Engineer: The binder covers a surface of helices, strands and loops on an ABC transporter ATPase from Persicobacter.

The target sequence, possibly a single domain, is: MYVPFNELPASARLWIYSLDRVLSEEEQTNLQQEAVTFLNQWQAHGKDLHASMRLEEGRFLIIAVDESSAGATGCSIDSSVGFVRQVAENYKTDPFNRTTVYFQGITEGFPMNALKSKIASGEIHAESPMFNTVVQSKEDFENNWILPAKDSWLSRFFN

The starting 65-residue minibinder is: QPSEPEREKLIEELEILRAMRRWLEQKRRRLMRQKNVNEGQLEQLMEKLEEVDWEIRQIEKKIGQ

Backbone model:
Amino acid sequence: MYVPFNELPASARLWIYSLDRVLSEEEQTNLQQEAVTFLNQWQAHGKDLHASMRLEEGRFLIIAVDESSAGATGCSIDSSVGFVRQVAENYKTDPFNRTTVYFQGITEGFPMNALKSKIASGEIHAESPMFNTVVQSKEDFENNWILPAKDSWLSRFFN
Amino acid sequence: QPSEPEREKLIEELEILRAMRRWLEQKRRRLMRQKNVNEGQLEQLMEKLEEVDWEIRQIEKKIGQ
């Protein structure tokens, strides 16, 4: 069952799917409507699963779940992945690209070798604002979605 | 066995996932050292670590580890 994102508890669990392109405004509107429809029908163990979505920067599809409403399980995760596969087909995008790194203000994503080159040249640096796709909860997202690269899992690449 | 370009891509993905894993593990260890451990937050960290570990194992299998 869809609920507004701000109504979810701080402990709500997140999954983030990074699309390999930025969607047009029309595509974003359509995806939002499709996601709400999916979430209104989403159940775990025969119970309505309280869930929400966000679409950040026109490319980061975030699914948020209140685990206390029905418990998130392998079955719940499989259902959300099924929806995301439909998104991939409908919008001709790869939402399962987990290892490309994105920075605020830069549309291009960087796989590791490209990222290392950008760091060596100083184009990406310790203070570069990175989208932190490993946030675990709504609270973590609200506090840690955009981090200086030095304060993220990229920190080991700066010295 | 994967081709040379495929193998390079898999090694790059593995490097990123291992960096993510290390950072999440450090976060888990810091949380475990708190006087009043938030068990819900710890469980979510462990679930995320399991997801990352599963992905690492899939890539290691493709490379022939």

Analyst: All structures and binding outcomes here are predictions from a modelled interface, not measurements. Each mutant is compared with the baseline, the best binder so far.

Engineer: In binder helix 1, A19 touches target F157, and W23 touches target V134, S152 and W153. In helix 2, Q44 hydrogen-bonds to target S11's backbone. Would binding suffer with A19V, W23I and Q44I?

Analyst: Yes, predicted binding suffers badly. No reliable pose emerges, so contacts cannot explain why.

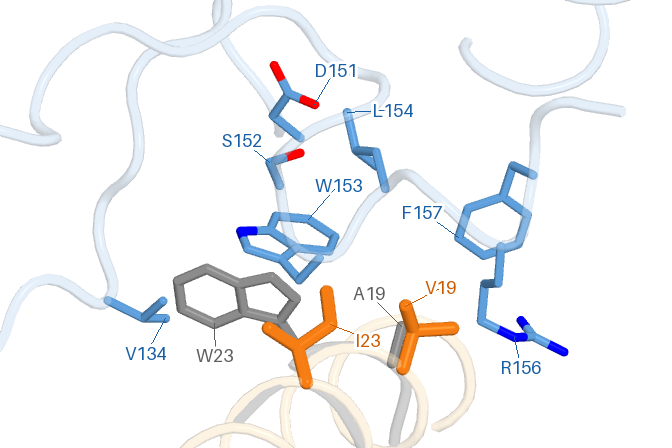
W23I and A19V on the baseline pose, old side chains gray and new orange, with target V134, W153 and F157 in blue. These views use one predicted model apiece and draw its polar contacts as dashes; only those that persist from model to model count as bonds in the text.

Engineer: In helix 1, E13 touches target T99, while E15 touches target M112 and salt-bridges K116. Are E13T, E15L and Q44Y likely to make the binder stickier?

Analyst: No, it is predicted to be far less sticky. Its placement is uncertain, and no single mutation can be blamed.

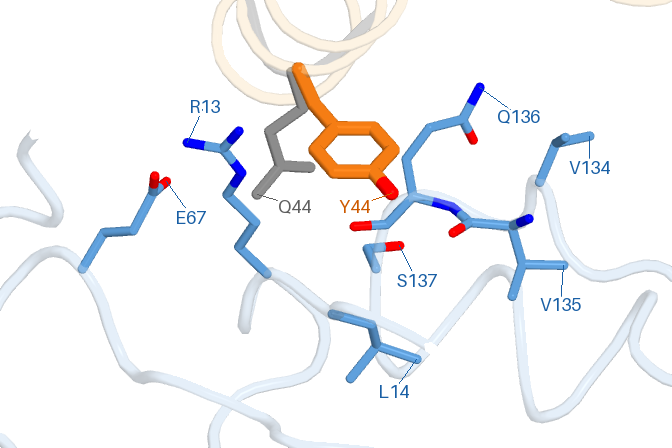
Q44Y on the baseline pose, near target R13 and Q136.

Engineer: I16 rests against target T99, M112 and W153. K27 bonds with target Q136 and D140, and E51 pairs with target R13. Would I16K, K27L and E51N leave binding unaffected?

Analyst: No, computed binding drops steeply, with no dependable pose. Burying lysine's charge in a hydrophobic patch may contribute.

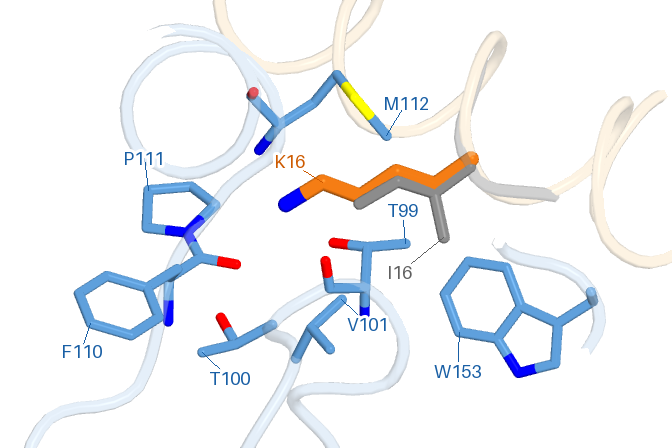
I16K on the baseline pose, near target T99, M112 and W153.

Engineer: M20 touches target V134 and W153, and L24 grazes target V134 and Q136. M20L, L24M and K27R: good idea or bad?

Analyst: Neither, really. Predicted binding holds steady, and the baseline stays. In a shifted pose, L20 retains target W153, M24 has no stable partner, and R27 still pairs with target D140. Conserving the chemistry probably suffices.

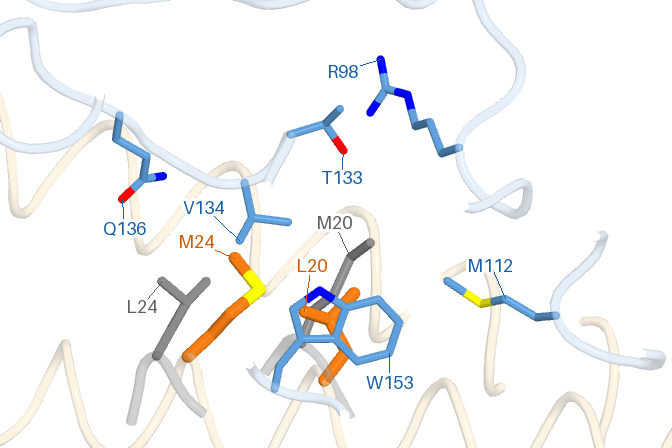
M20L and L24M with target V134, Q136 and W153.

Engineer: Binder E13 lies against target T99. Would binding suffer with E13R alone?

Analyst: No, modelled binding improves, and E13R is carried forward. Arginine still touches T99, while binder L17 gains target R98. Removing a negative charge may help, though the contacts give no clear cause.

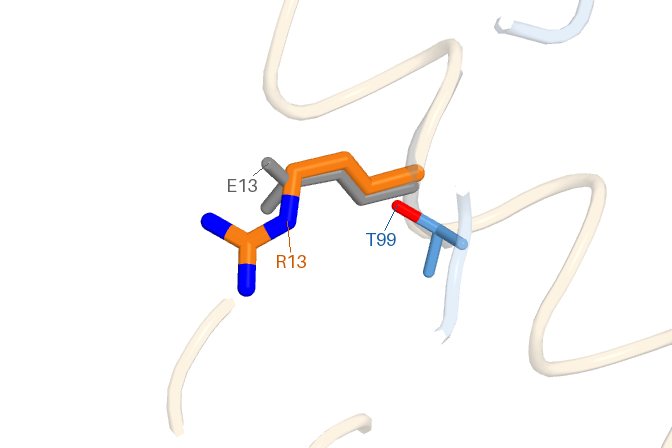
E13R beside target T99.

Engineer: E15 pairs with target K116, K48 touches target Q136 near R98, and E51 bridges target R13 and R98. Should E15F, K48R and E51K make it stickier?

Analyst: No, far weaker binding is expected, without a credible pose. Lysine facing the target's arginines could be repelled.

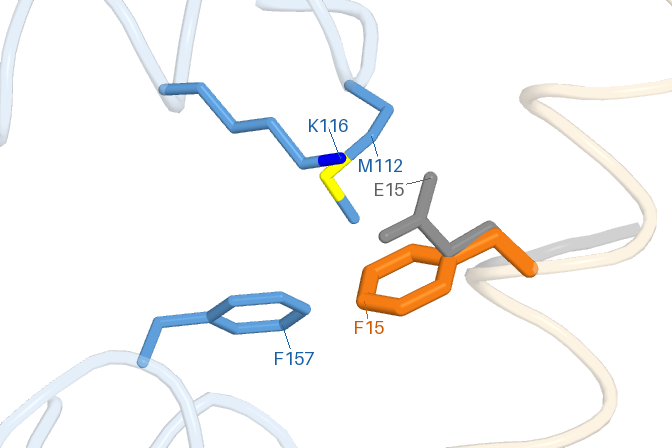
E15F on the baseline pose, near target M112, K116 and F157.

Engineer: K27, E47 and E55 salt-bridge target D140, R13 and R98, respectively. Is it true that K27L, E47H and E55Q leave binding unaffected?

Analyst: No, predicted binding falls sharply. The pose is unresolved, but losing those charge pairs together is a plausible cause.

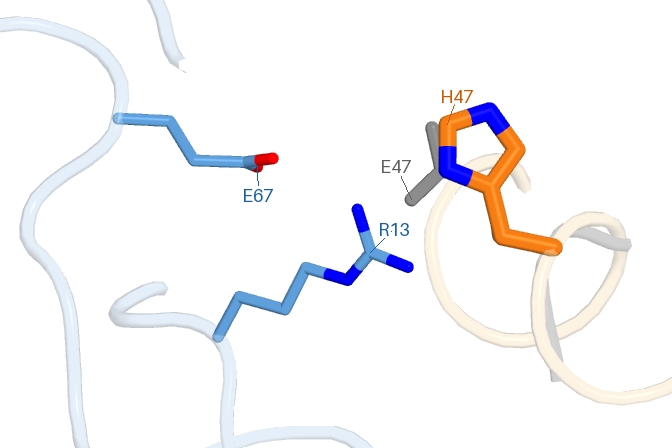
E47H on the baseline pose, near target R13 and E67.

Engineer: E12 hydrogen-bonds to target N113, A19 now touches target W153, and L45 skims target Q136. E12I, A19M and L45V: good or bad for binding?

Analyst: Bad; computed binding drops heavily, with no trustworthy placement. Methionine might crowd a space that fits alanine.

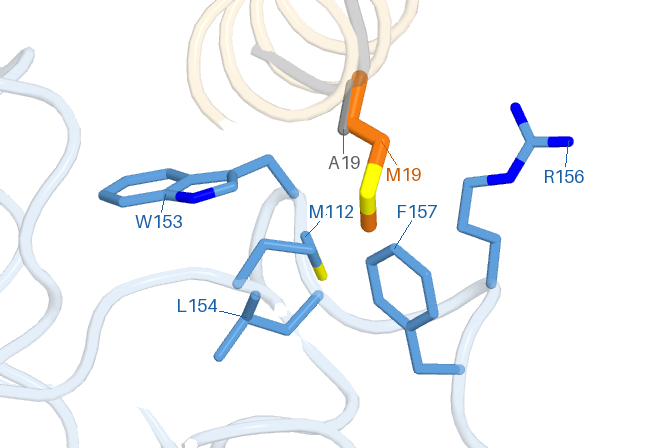
A19M on the baseline pose, near target W153 and F157.

Engineer: E12 meets target N113, R22 sits near target R156, and E55 pairs with target R98. Would E12D, R22A and E55D hurt binding?

Analyst: No, predicted binding improves, and this becomes the baseline. D12 touches target M112, D55 keeps its salt bridge, and A22 only brushes R156. Relieving repulsion between arginines may help, though R22A is not isolated.

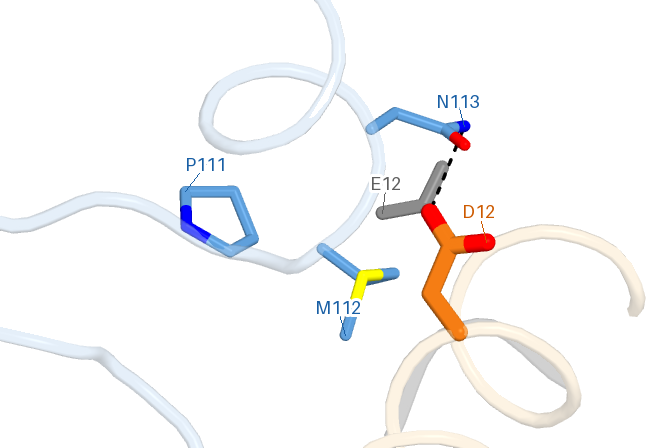
E12D with target M112 and N113.

Engineer: Binder R13 touches target T99, L24 touches target V134, and E51 bonds with target R13, R98 and W15. Are R13V, L24K and E51I likely to make it stickier?

Analyst: No, it is modelled as much less sticky. The pose shifts: V13 meets target M112 and N113, I51 touches target R98, and K24 scarcely reaches V134. Charge beside that hydrophobic valine may be costly.

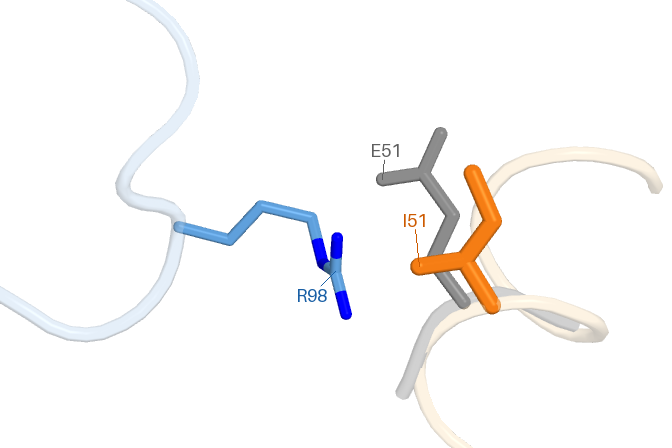
E51I beside target R98, with the old binder laid onto the new pose.

Engineer: E15 pairs with target K116, K27 with target D140, and E51 with target R13 and R98. Would E15L, K27E and E51A leave binding unchanged?

Analyst: No, expected binding plunges, and no convincing pose remains. E27 may repel target D140.

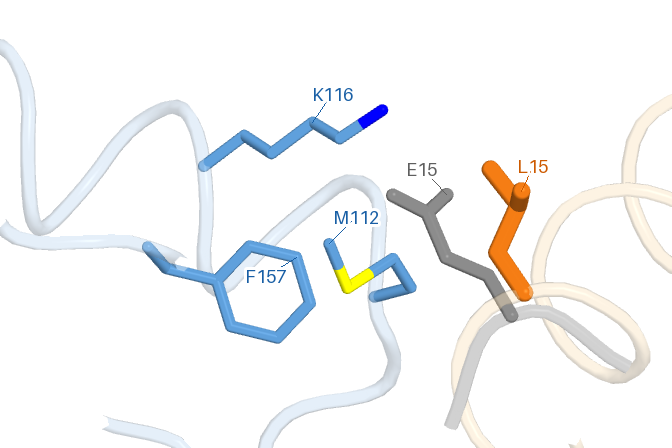
E15L with target M112, K116 and F157.

Engineer: Besides that salt bridge, E15 touches target M112 and F157. E15I alone: good idea or bad?

Analyst: Neither; predicted binding is about the same, so E15 stays. Isoleucine keeps the packing without the bridge to target K116, suggesting that bridge is dispensable here.

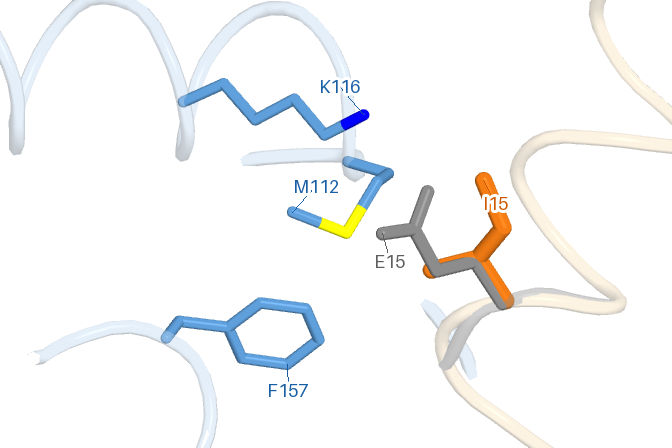
E15I with target M112, K116 and F157.

Engineer: D12 touches target M112, M20 touches target V134 and W153, and Q44 contacts target S11 and R13. Would binding suffer with D12N, M20L and Q44T?

Analyst: No, computed binding improves, and all are kept. The binder shifts, N12 meets target N113, and L20 keeps methionine's partners. T44 hydrogen-bonds to target R13 and touches W15 and Q136. Threonine's hydroxyl and methyl may suit this mixed surface, but the credit cannot be separated.

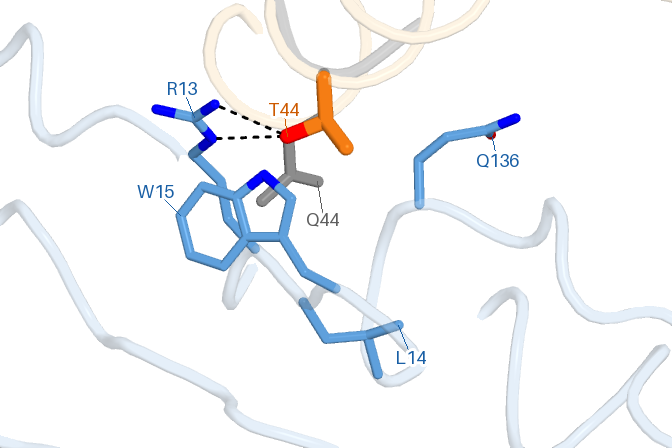
Q44T with target R13, W15 and Q136, the old binder laid onto the new pose.

Engineer: In helix 2, E43 salt-bridges target R13, T44 has those new contacts, and L45 touches target Q136. Should E43D, T44S and L45H make it stickier?

Analyst: No, it is predicted to be far less sticky. D43 hardly reaches target R13, S44 keeps its hydrogen bond but loses target W15, and H45's backbone bonds to target Q136. The shortened side chains probably lack reach.

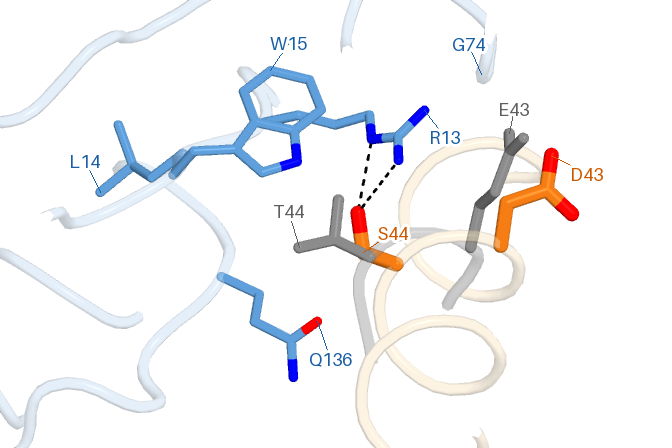
T44S and E43D with target R13, W15 and Q136.

Engineer: Binder R13 touches target T99 and N113, K48 touches target V134, and E51 now merely leans on target R98. Would R13Q, K48Q and E51G leave binding unaffected?

Analyst: No, modelled binding rises, giving a new baseline. Q13 touches target M112 and N113, and G51's backbone bonds to target R98. Q48 adds hydrogen bonds to target Q136 and V135's backbone, so its amide may contribute by fitting that loop.

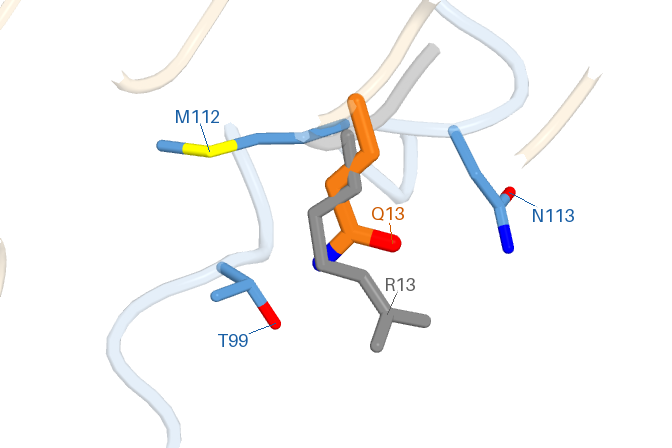
R13Q with target T99, M112 and N113.

Engineer: E15 and E43 salt-bridge target K116 and R13, respectively, and L45 touches target Q136. E15Q, E43Q and L45F: good idea or bad?

Analyst: Bad; predicted binding drops. Each keeps its partner, but Q15 only hydrogen-bonds and Q43 only packs. Weaker attraction to target R13 may matter, as may binder K27 losing its hydrogen bond to Q136.

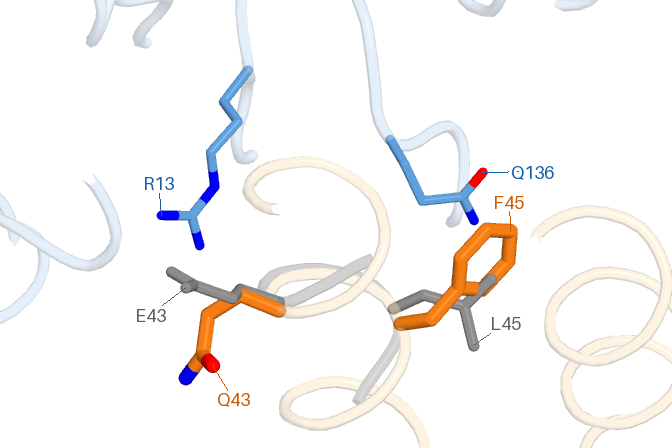
E43Q and L45F with target R13 and Q136.

Engineer: R18 grazes target R156, L20 touches target V134 and W153, and K27 bonds with target Q136 and D140. Would binding suffer with R18K, L20F and K27L?

Analyst: Yes, computed binding suffers greatly. F20 adds target M112, but K18 has no lasting contact and L27 loses lysine's bonds, a plausible cause.

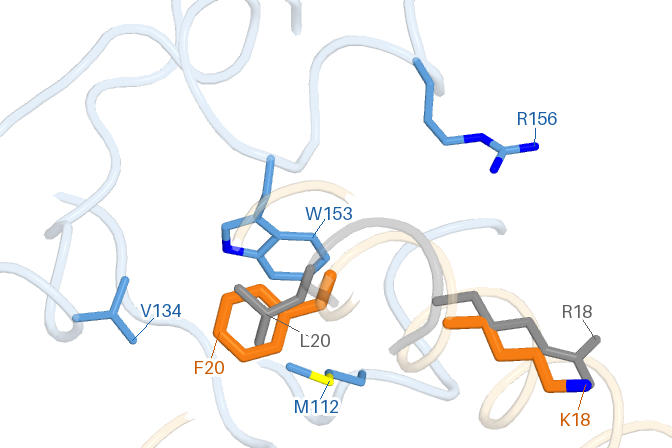
L20F and R18K with target M112, V134, W153 and R156.

Engineer: Q13 touches target M112 and N113, while L20 and L24 cover target V134. Are Q13E, L20T and L24Q likely to make it stickier?

Analyst: No, much weaker binding is expected. In a different pose, E13 disengages, T20 skims target V134 and Q136, and Q24 hydrogen-bonds to Q136. Polar replacements probably cover the hydrophobic patch poorly.

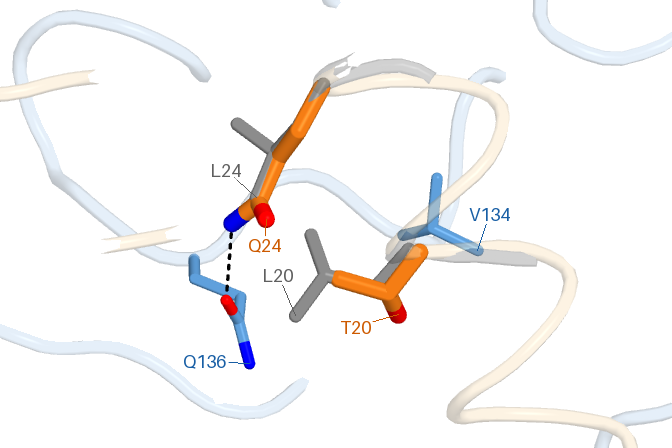
L20T and L24Q with target V134 and Q136, the old binder laid onto the new pose.

Engineer: Which design comes out best overall?

Analyst: The one carrying E12N, E13Q, M20L, R22A, Q44T, K48Q, E51G and E55D, predicted to bind far better than the start: QPSEPEREKLINQLEILRALRAWLEQKRRRLMRQKNVNEGQLETLMEQLEGVDWDIRQIEKKIGQ

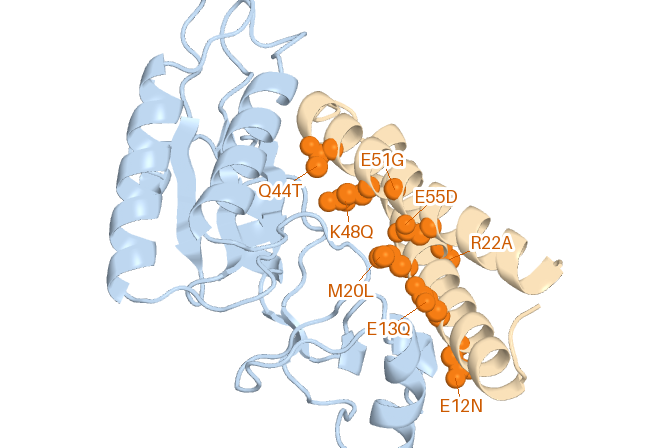
The final complex, target pale blue and binder pale orange, with side chains that differ from the start as orange spheres.

Engineer: What does this target want from a binder?

Analyst: On helix 1, the predictions favor hydrophobic I16, L20, W23 and L24 over the patch formed by target M112, V134, W153 and F157. They also favor alanine at binder positions 19 and 22, glutamine or arginine over glutamate at 13, and a positive charge at 27 facing target D140. Position 15 tolerates isoleucine.

On helix 2, they favor acids at 43, 47 and 55 facing target R13 and R98, with T44 and Q48 supplying hydrogen bonds. Glycine can serve at 51.

They argue against polar or charged residues on the hydrophobic patch, like charges facing target D140, R98 or R156, and shorter side chains at binder 43 and 44. Most mutations come in groups, so these individual preferences remain inferences.